# Side-chain replacements in a helical minibinder against a restriction endonuclease S subunit

A tryptophan near the amino terminus marks the site studied here on restriction endonuclease subunit S from Ligilactobacillus murinus, beside a largely helical surface rich in aromatic and aliphatic side chains. Nothing was assayed: all structures and effects on binding were predicted by a model.

Target sequence, possibly a single domain: AWELRKLGDIVKWKKGRKLTKAVINECGKGNEVIHYADLYKFAPVIENGIHWSVSEEGTLIPKNSLLFPMSDVTPGGLARTTTITKNNVRAGGDILIGTIKNGISAQFLSYYINLYYRDIIPLVTGTTVRHINSNDLNSLNTIIPNEKEQKYVKNYFNIIENLITLHQRIEKISS

Starting binder, 78 residues: MSDERLIEYIYQMRFLRAGAAKLEDAIEEVRERRERDDGDSDLLEELERKLREPLRDLRRYIAKKKREFLEEVEEERR

This is the structural model for those sequences.
């Protein structure tokens, strides 16, 4: 059975730090890093980011972590999240890093949170879920199956997202 | 059936059906492009088929979870 869990009961929080635009590059120099603004461009689950740095600044992202932007320059709120599957990536300032308890997949949660709180809830309620700090995020409801079903569902949404992304690319090329 | 289990089922179904809705929207967009003759007809036909396969599988999974929930309800009515 799928269980309702508060995000705050399954997460450990850290913050990213430093890594301003002055020390990041787009040409692959150094290790991969994530700037908070990148999160507005990412799918729920990514393998690679879009920035690098030779600097050792930033907070190393633990495995099985969700990344939330703390800064929001648009009225859309901060309900979006991303998890990166690549190791040895560092998060810059204005990023909340939520490392998820063993037995619960950050990939599953990323698909769930983005779909439910970013896409669905605004349409149903007419309001945007906003979060400024970890306390706001701690109150989010999540619905979580056993590990086998988490794996099945997350793999399924990965296929869906890849096919939808491919369709969008083909649409742009064909026009 | 306890209120907690019903609420859990509602959250589950909203999530899963939202996934199906994303595929349905993508399929409809592809079908609209085909009707407008907008792009490579063979490629669009193939893309529609590739979108329908995961939709069919997701709909089957949703149906399975719905049956499991209804069986729980019937068992608790005893």
């Amino acid at each position: 059975a799928w269980e309702l869990r508060k995000l705050g009961d399954i997460v450990k929080w850290k913050k990213g730090r430093k890594l301003t635009k002055a020390v990041i590059n787009e040409c692959g120099k150094g290790n991969e890093v994530i700037h908070y603004a990148d999160l507005y461009k990412f799918a729920p689950v990514i393998e690679n980011g879009i920035h690098w740095s030779v600097s050792e600044e930033g907070t190393l992202i633990p495995k099985n972590s969700l990344l939330f932007p703390m800064s929001d320059v648009t009225p859309g709120g901060l309900a979006r999240t991303t998890t990166i599957t690549k190791n040895n990536v560092r998060a810059g300032g204005d990023i909340l890093i939520g490392t998820i308890k063993n037995g619960i997949s950050a990939q599953f949660l990323s698909y769930y949170i983005n779909l439910y709180y970013r896409d669905i809830i605004p349409l149903v309620t007419g309001t945007t879920v906003r979060h400024i700090n970890s306390n706001d995020l701690n109150s989010l409801n999540t619905i979580i199956p056993n590990e086998k079903e988490q794996k099945y569902v997350k793999n399924y949404f990965n296929i869906i997202e890849n096919l939808i992304t491919l369709h969008q690319r083909i649409e742009k090329i064909s026009s | 059936m306890s209120d907690e289990r019903l609420i859990e089922y509602i959250y589950q179904m909203r999530f899963l059906r939202a996934g199906a809705a994303k595929l349905e929207d993508a399929i409809e967009e592809v079908r609209e492009r085909r009707e407008r003759d907008d792009g490579d007809s063979d490629l669009l036909e193939e893309l529609e088929r590739k979108l329908r396969e995961p939709l069919r599988d997701l709909r089957r999974y949703i149906a399975k979870k719905k049956r499991e929930f209804l069986e729980e309800v019937e068992e608790e009515r005893r």

The binder initially met the target with two helices. On the first, Phe15 lay among target residues including Trp2, Phe108, Tyr112 and Phe157, while the second ran past target Ile170, Leu163, Tyr156 and Tyr152. Each variant was made from, and compared with, the best design so far, termed the reference.

(1) The model indicated that L16P/D57T greatly weakened the interface. Binder Leu16 had touched target Trp2, and binder Asp57 target Tyr156, but the variant could not be placed reliably. Proline may have disrupted the first helix, although its effect was not separated from that of the threonine.

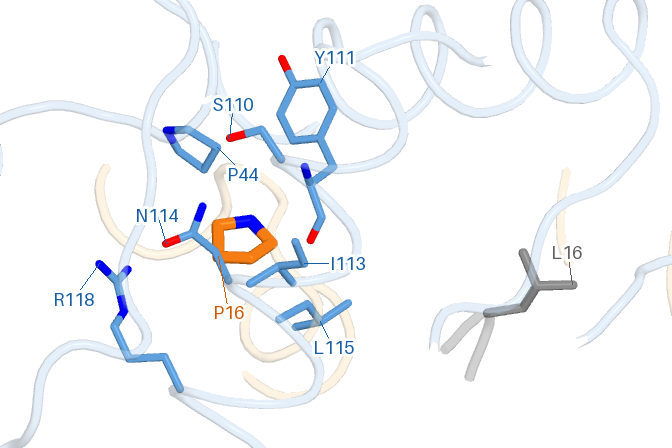
L16P laid onto the reference pose near target Tyr111, Asn114 and Leu115, with the old side chain gray, the new one orange and target residues blue. The close-ups each come from a single predicted structure, whose polar contacts are dashed; some don't hold up in repeat predictions, and the text doesn't count them.

(2) For R14S, predicted binding was worse. Arg14, on the binder's first helix, had lain against target Tyr116 and hydrogen-bonded to it, whereas serine only grazed target Tyr116 and Ile120. Serine was probably too short, and a new salt bridge from binder Arg33 to target Glu171 did not compensate.

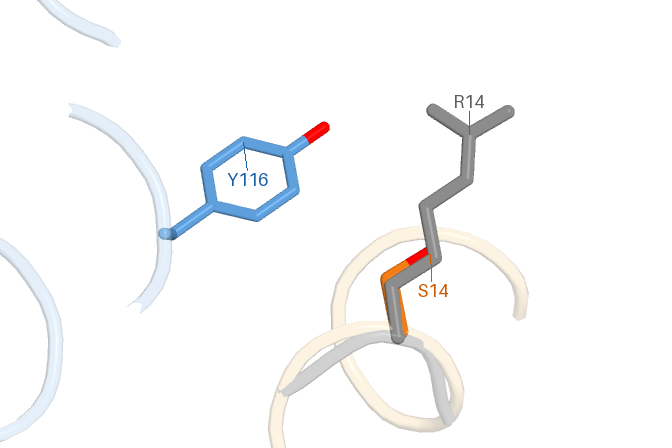
R14S beside target Tyr116.

(3) The E29Y/Y61W variant was expected to associate less readily than the reference. Binder Tyr29 replaced a like-charge approach to target Glu171 with a hydrogen bond, but lost the bond to target His167 while remaining against it. Binder Trp61 kept the tyrosine's nonpolar contacts without its hydrogen bond to target Glu149. Either lost bond may have mattered.

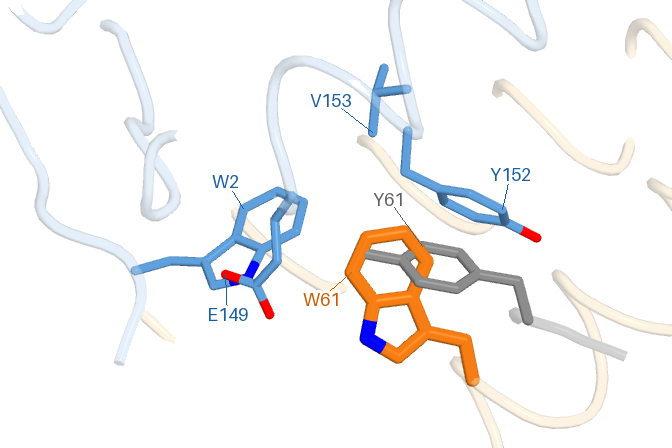
Y61W among target Trp2, Glu149, Tyr152 and Val153.

(4) In the model, E8R/F15Y/K22L/L58I severely weakened the interface, leaving no dependable arrangement to inspect. The replacements reversed a charge beside target Leu4, added a hydroxyl in the hydrophobic pocket, removed a salt bridge to target Asp119 and altered branching beside target Tyr156. Burying the hydroxyl was one plausible cost among several.

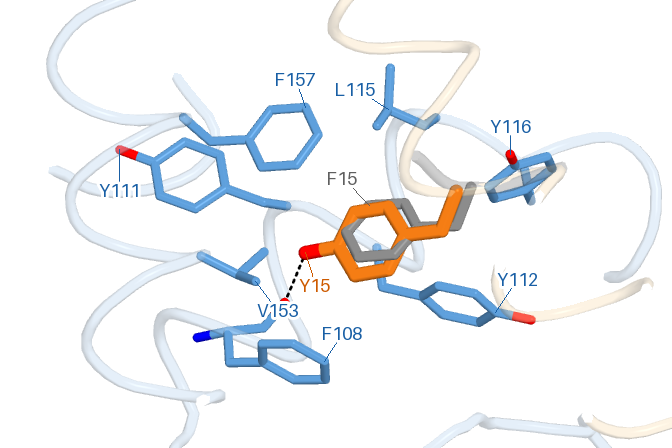
F15Y with target Phe108, Tyr112, Leu115, Val153 and Phe157.

(5) With Q12L alone, computed binding was far worse. Binder Gln12 had rested against target Trp2, and the variant had no trustworthy placement. Since leucine ordinarily suits both helices and aromatic neighbors, the contacts did not explain so large a loss.

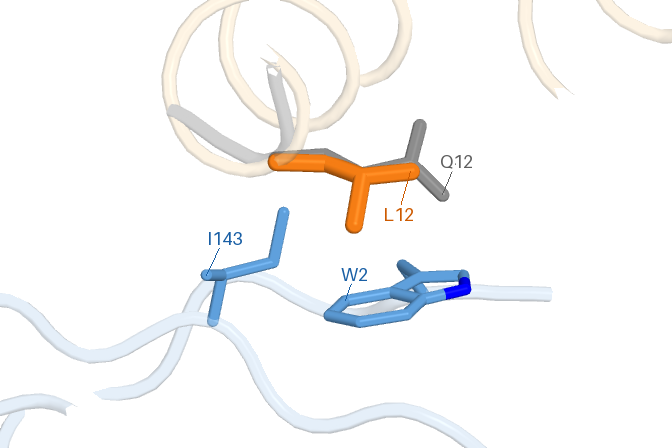
Q12L near target Trp2 and Ile143.

(6) The L58F variant was predicted to associate far more readily and became the reference. On the binder's second helix, Leu58 had contacted target Tyr156 and hydrogen-bonded to it through the backbone. Phe58 reached both Tyr152 and Tyr156 of the target, and the latter now bonded to the backbone of binder Gly19. The larger ring probably fitted this aromatic patch better, outweighing lost packing against target Tyr116 and Ile164.

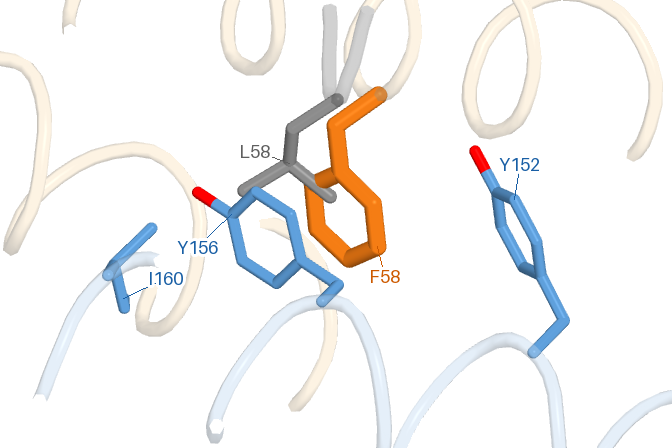
L58F with target Tyr152, Tyr156 and Ile160.

(7) According to the model, R33Y/L51R weakened the interface. Binder Arg33 had touched target Glu171; the tyrosine also reached His167 and Ile170 and hydrogen-bonded to Ser174. Binder Arg51 stayed against target Leu163, while binder Leu43 and Leu47 lost their earlier partners. A charge on this nonpolar surface, or displacement of those leucines, may have outweighed the added contacts.

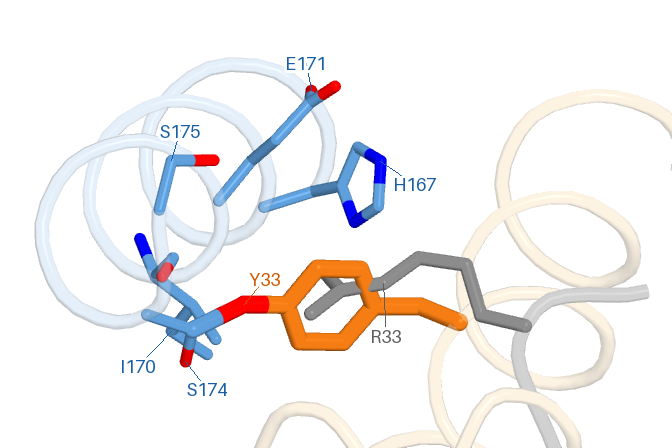
R33Y with target His167, Ile170, Glu171 and Ser174.

(8) For I7L/P54Y, modelled binding was worse. Both binder positions had made only glancing contact; now Leu7 met target Leu4, and Tyr54 met target Ile159 and Leu163. However, binder Gly19 lost its bond to target Tyr156, and binder Tyr61 left target Trp2, suggesting that local gains had disturbed the wider fit.

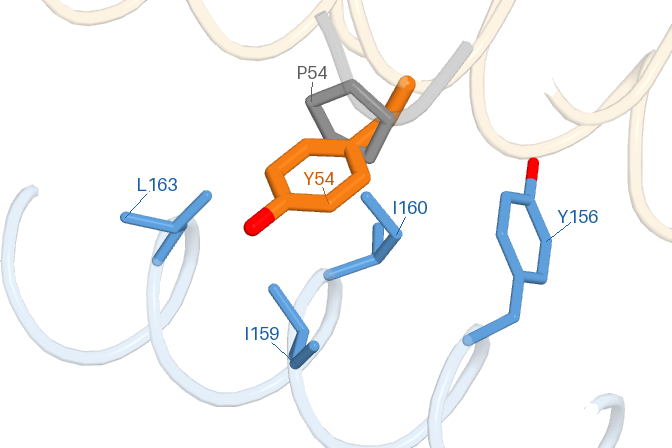
P54Y with target Tyr156, Ile159, Ile160 and Leu163.

(9) The Y11V/L16Y/L23V/F58N variant was expected to associate far less readily, and its position was uncertain. It removed the binder ring hydrogen-bonded to target Asn141 and the one against target Tyr152 and Tyr156, added bulk beside target Trp2 and shortened a side chain at target Ile160. Lost aromatic packing was a likely contributor, though no replacement was isolated.

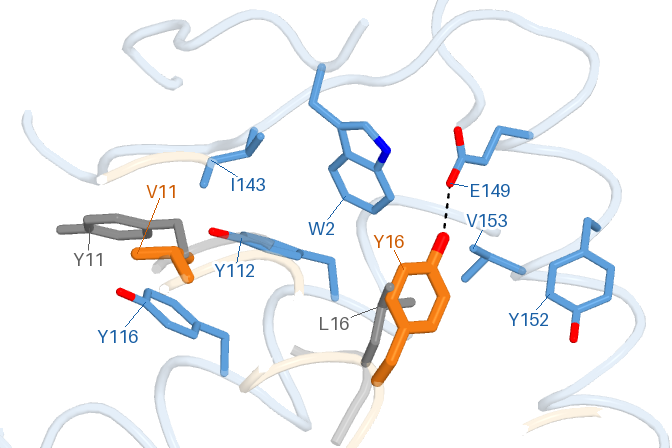
Y11V/L16Y with target Trp2, Tyr112, Tyr116 and Ile143.

(10) The model found that R14M/F15Y/L16M/L23F greatly weakened the interface, and gave no reliable complex. These first-helix positions had contacted, respectively, the target's Ile120, hydrophobic pocket, Trp2, and Tyr156 with Ile160. Both variants containing F15Y thus fared badly, which suggested, without proving, that the pocket disfavored a hydroxyl.

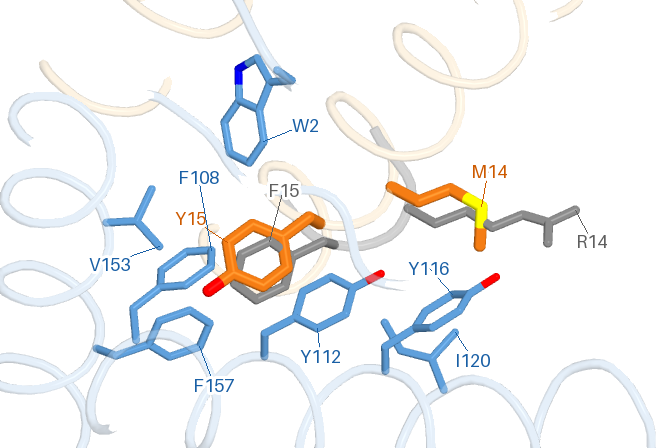
R14M/F15Y with target Phe108, Tyr112, Tyr116, Ile120 and Phe157.

(11) For E8N, predicted binding was about the same, and the reference was retained. Binder Glu8 had touched target Glu3, Leu4 and Ile143 and bonded to the Leu4 backbone. Asparagine kept the Ile143 contact and bonded to the backbone of target Trp2 instead, so a neutral polar group apparently sufficed.

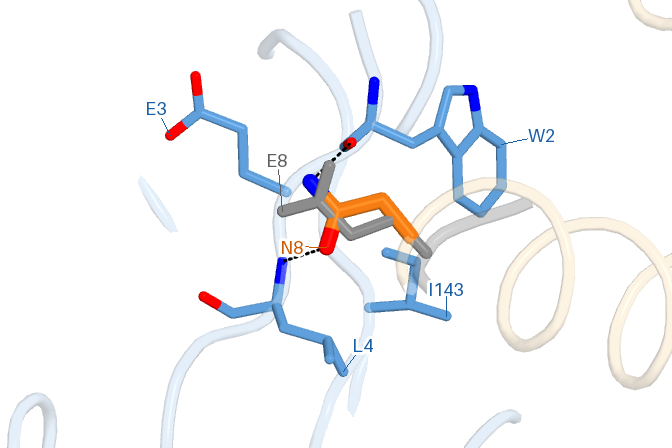
E8N with target Trp2, Glu3, Leu4 and Ile143.

(12) The E4K/K22Y variant was computed to associate more readily and became the reference. Binder position 4 had no persistent contact before or after. Binder Lys22 had touched target Leu115, whereas Tyr22 lay against target Arg118, Phe157 and Ile160 and hydrogen-bonded to Glu161. A ring with a polar tip plausibly suited this mixed surface, although an indirect contribution from E4K could not be excluded.

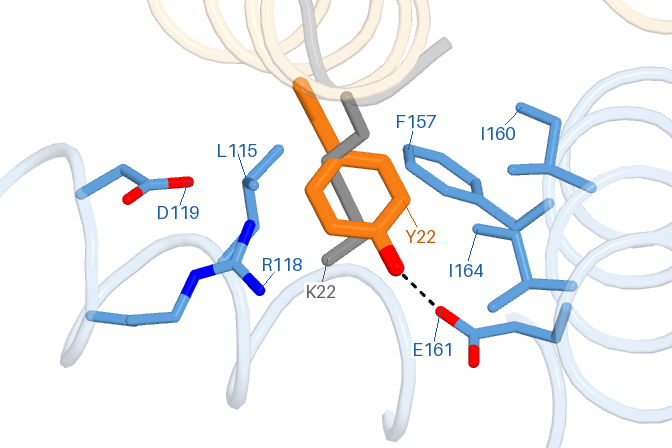
K22Y with target Leu115, Arg118, Phe157, Ile160 and Glu161.

(13) In the model, D57K left the interface essentially intact, and it was not carried forward. Aspartate and lysine alike only brushed target Tyr152 from the binder's second helix, which probably explained the indifference to charge.

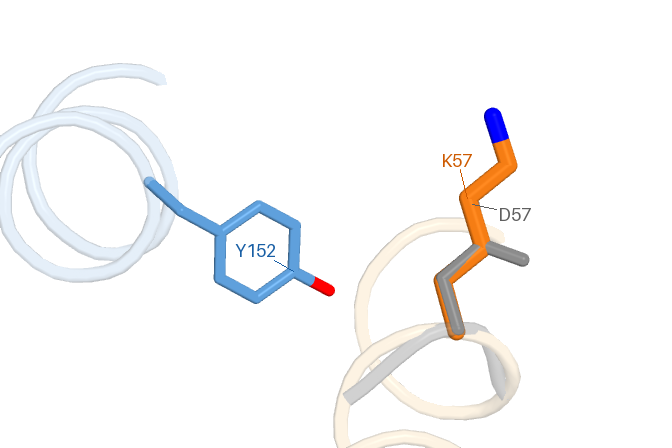
D57K beside target Tyr152.

(14) For L23T/R33S/K50L/P54E, predicted binding was better, making this the reference. Binder Thr23 stayed against target Ile160 and gained a hydrogen bond to Tyr156. Binder Ser33 exchanged a salt bridge with target Glu171 for hydrogen bonds to it and His167. On the binder's second helix, Leu50 kept the contact with target Leu163, and position 54 shifted from target Tyr156 to Ile159 and Ile160. New hydrogen bonds, a better nonpolar match and removal of a helical proline could each have helped.

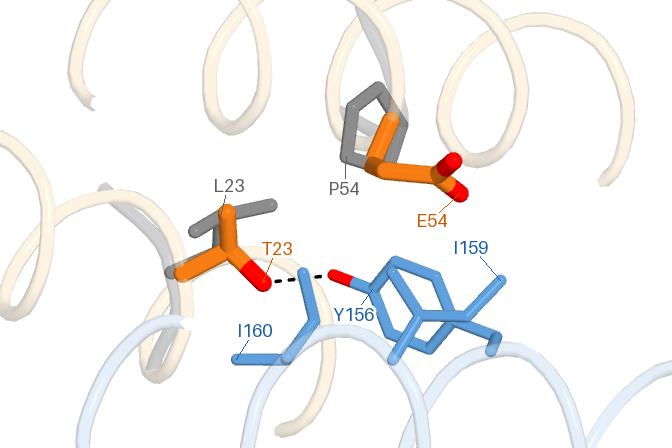
L23T/P54E with target Tyr156, Ile159 and Ile160.

(15) The Q12N/Y61S variant was expected to associate far less readily and could not be positioned with confidence. Binder Gln12 and Tyr61 had both touched target Trp2, with Tyr61 also meeting target Tyr152 and Val153 and bonding to Glu149. Shortening both probably stripped packing from around the tryptophan, though their shares were unresolved.

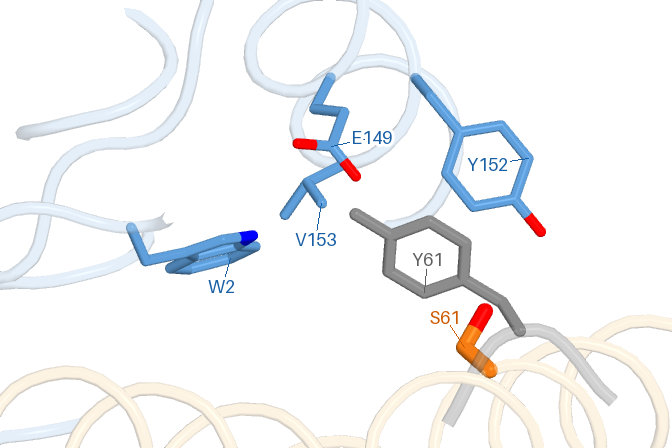
Y61S laid onto the reference pose with target Trp2, Glu149, Tyr152 and Val153.

The best design was variant 14, which carried E4K/K22Y/L23T/R33S/K50L/P54E/L58F. Its interface was modelled with confidence, and its predicted binding was far better than that of the starting binder.

Final sequence: MSDKRLIEYIYQMRFLRAGAAYTEDAIEEVRESRERDDGDSDLLEELERLLREELRDFRRYIAKKKREFLEEVEEERR

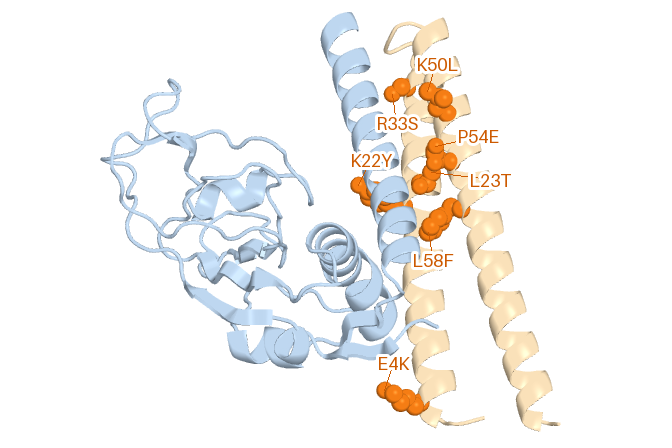
The final complex, with the target pale blue, the binder pale orange and side chains differing from the start as orange spheres.

Overall, the predictions favored an aromatic core on the binder: Phe15 in the hydrophobic pocket, Phe58 against target Tyr152 and Tyr156, and tyrosines at 11, 22 and 61 bonding to target Asn141, Glu161 and Glu149, respectively. Only for Phe58 was the benefit isolated. Single replacements also supported keeping binder Gln12 beside target Trp2 and the long Arg14, whereas binder positions 8 and 57 tolerated the polar alternatives tried. Small hydroxyl-bearing residues at binder positions 23 and 33, leucine at 50 and glutamate at 54 were favored as a group.

The predictions disfavored leucine at binder position 12 and serine at 14. Less certainly, because these came in combinations, they argued against proline at 16, tyrosine at 15 or 54, arginine at 51, and loss of the rings at 11, 58 or 61. Added bulk appeared worthwhile where it matched the target's aromatic surface without disturbing the fit around its Trp2 and Tyr156.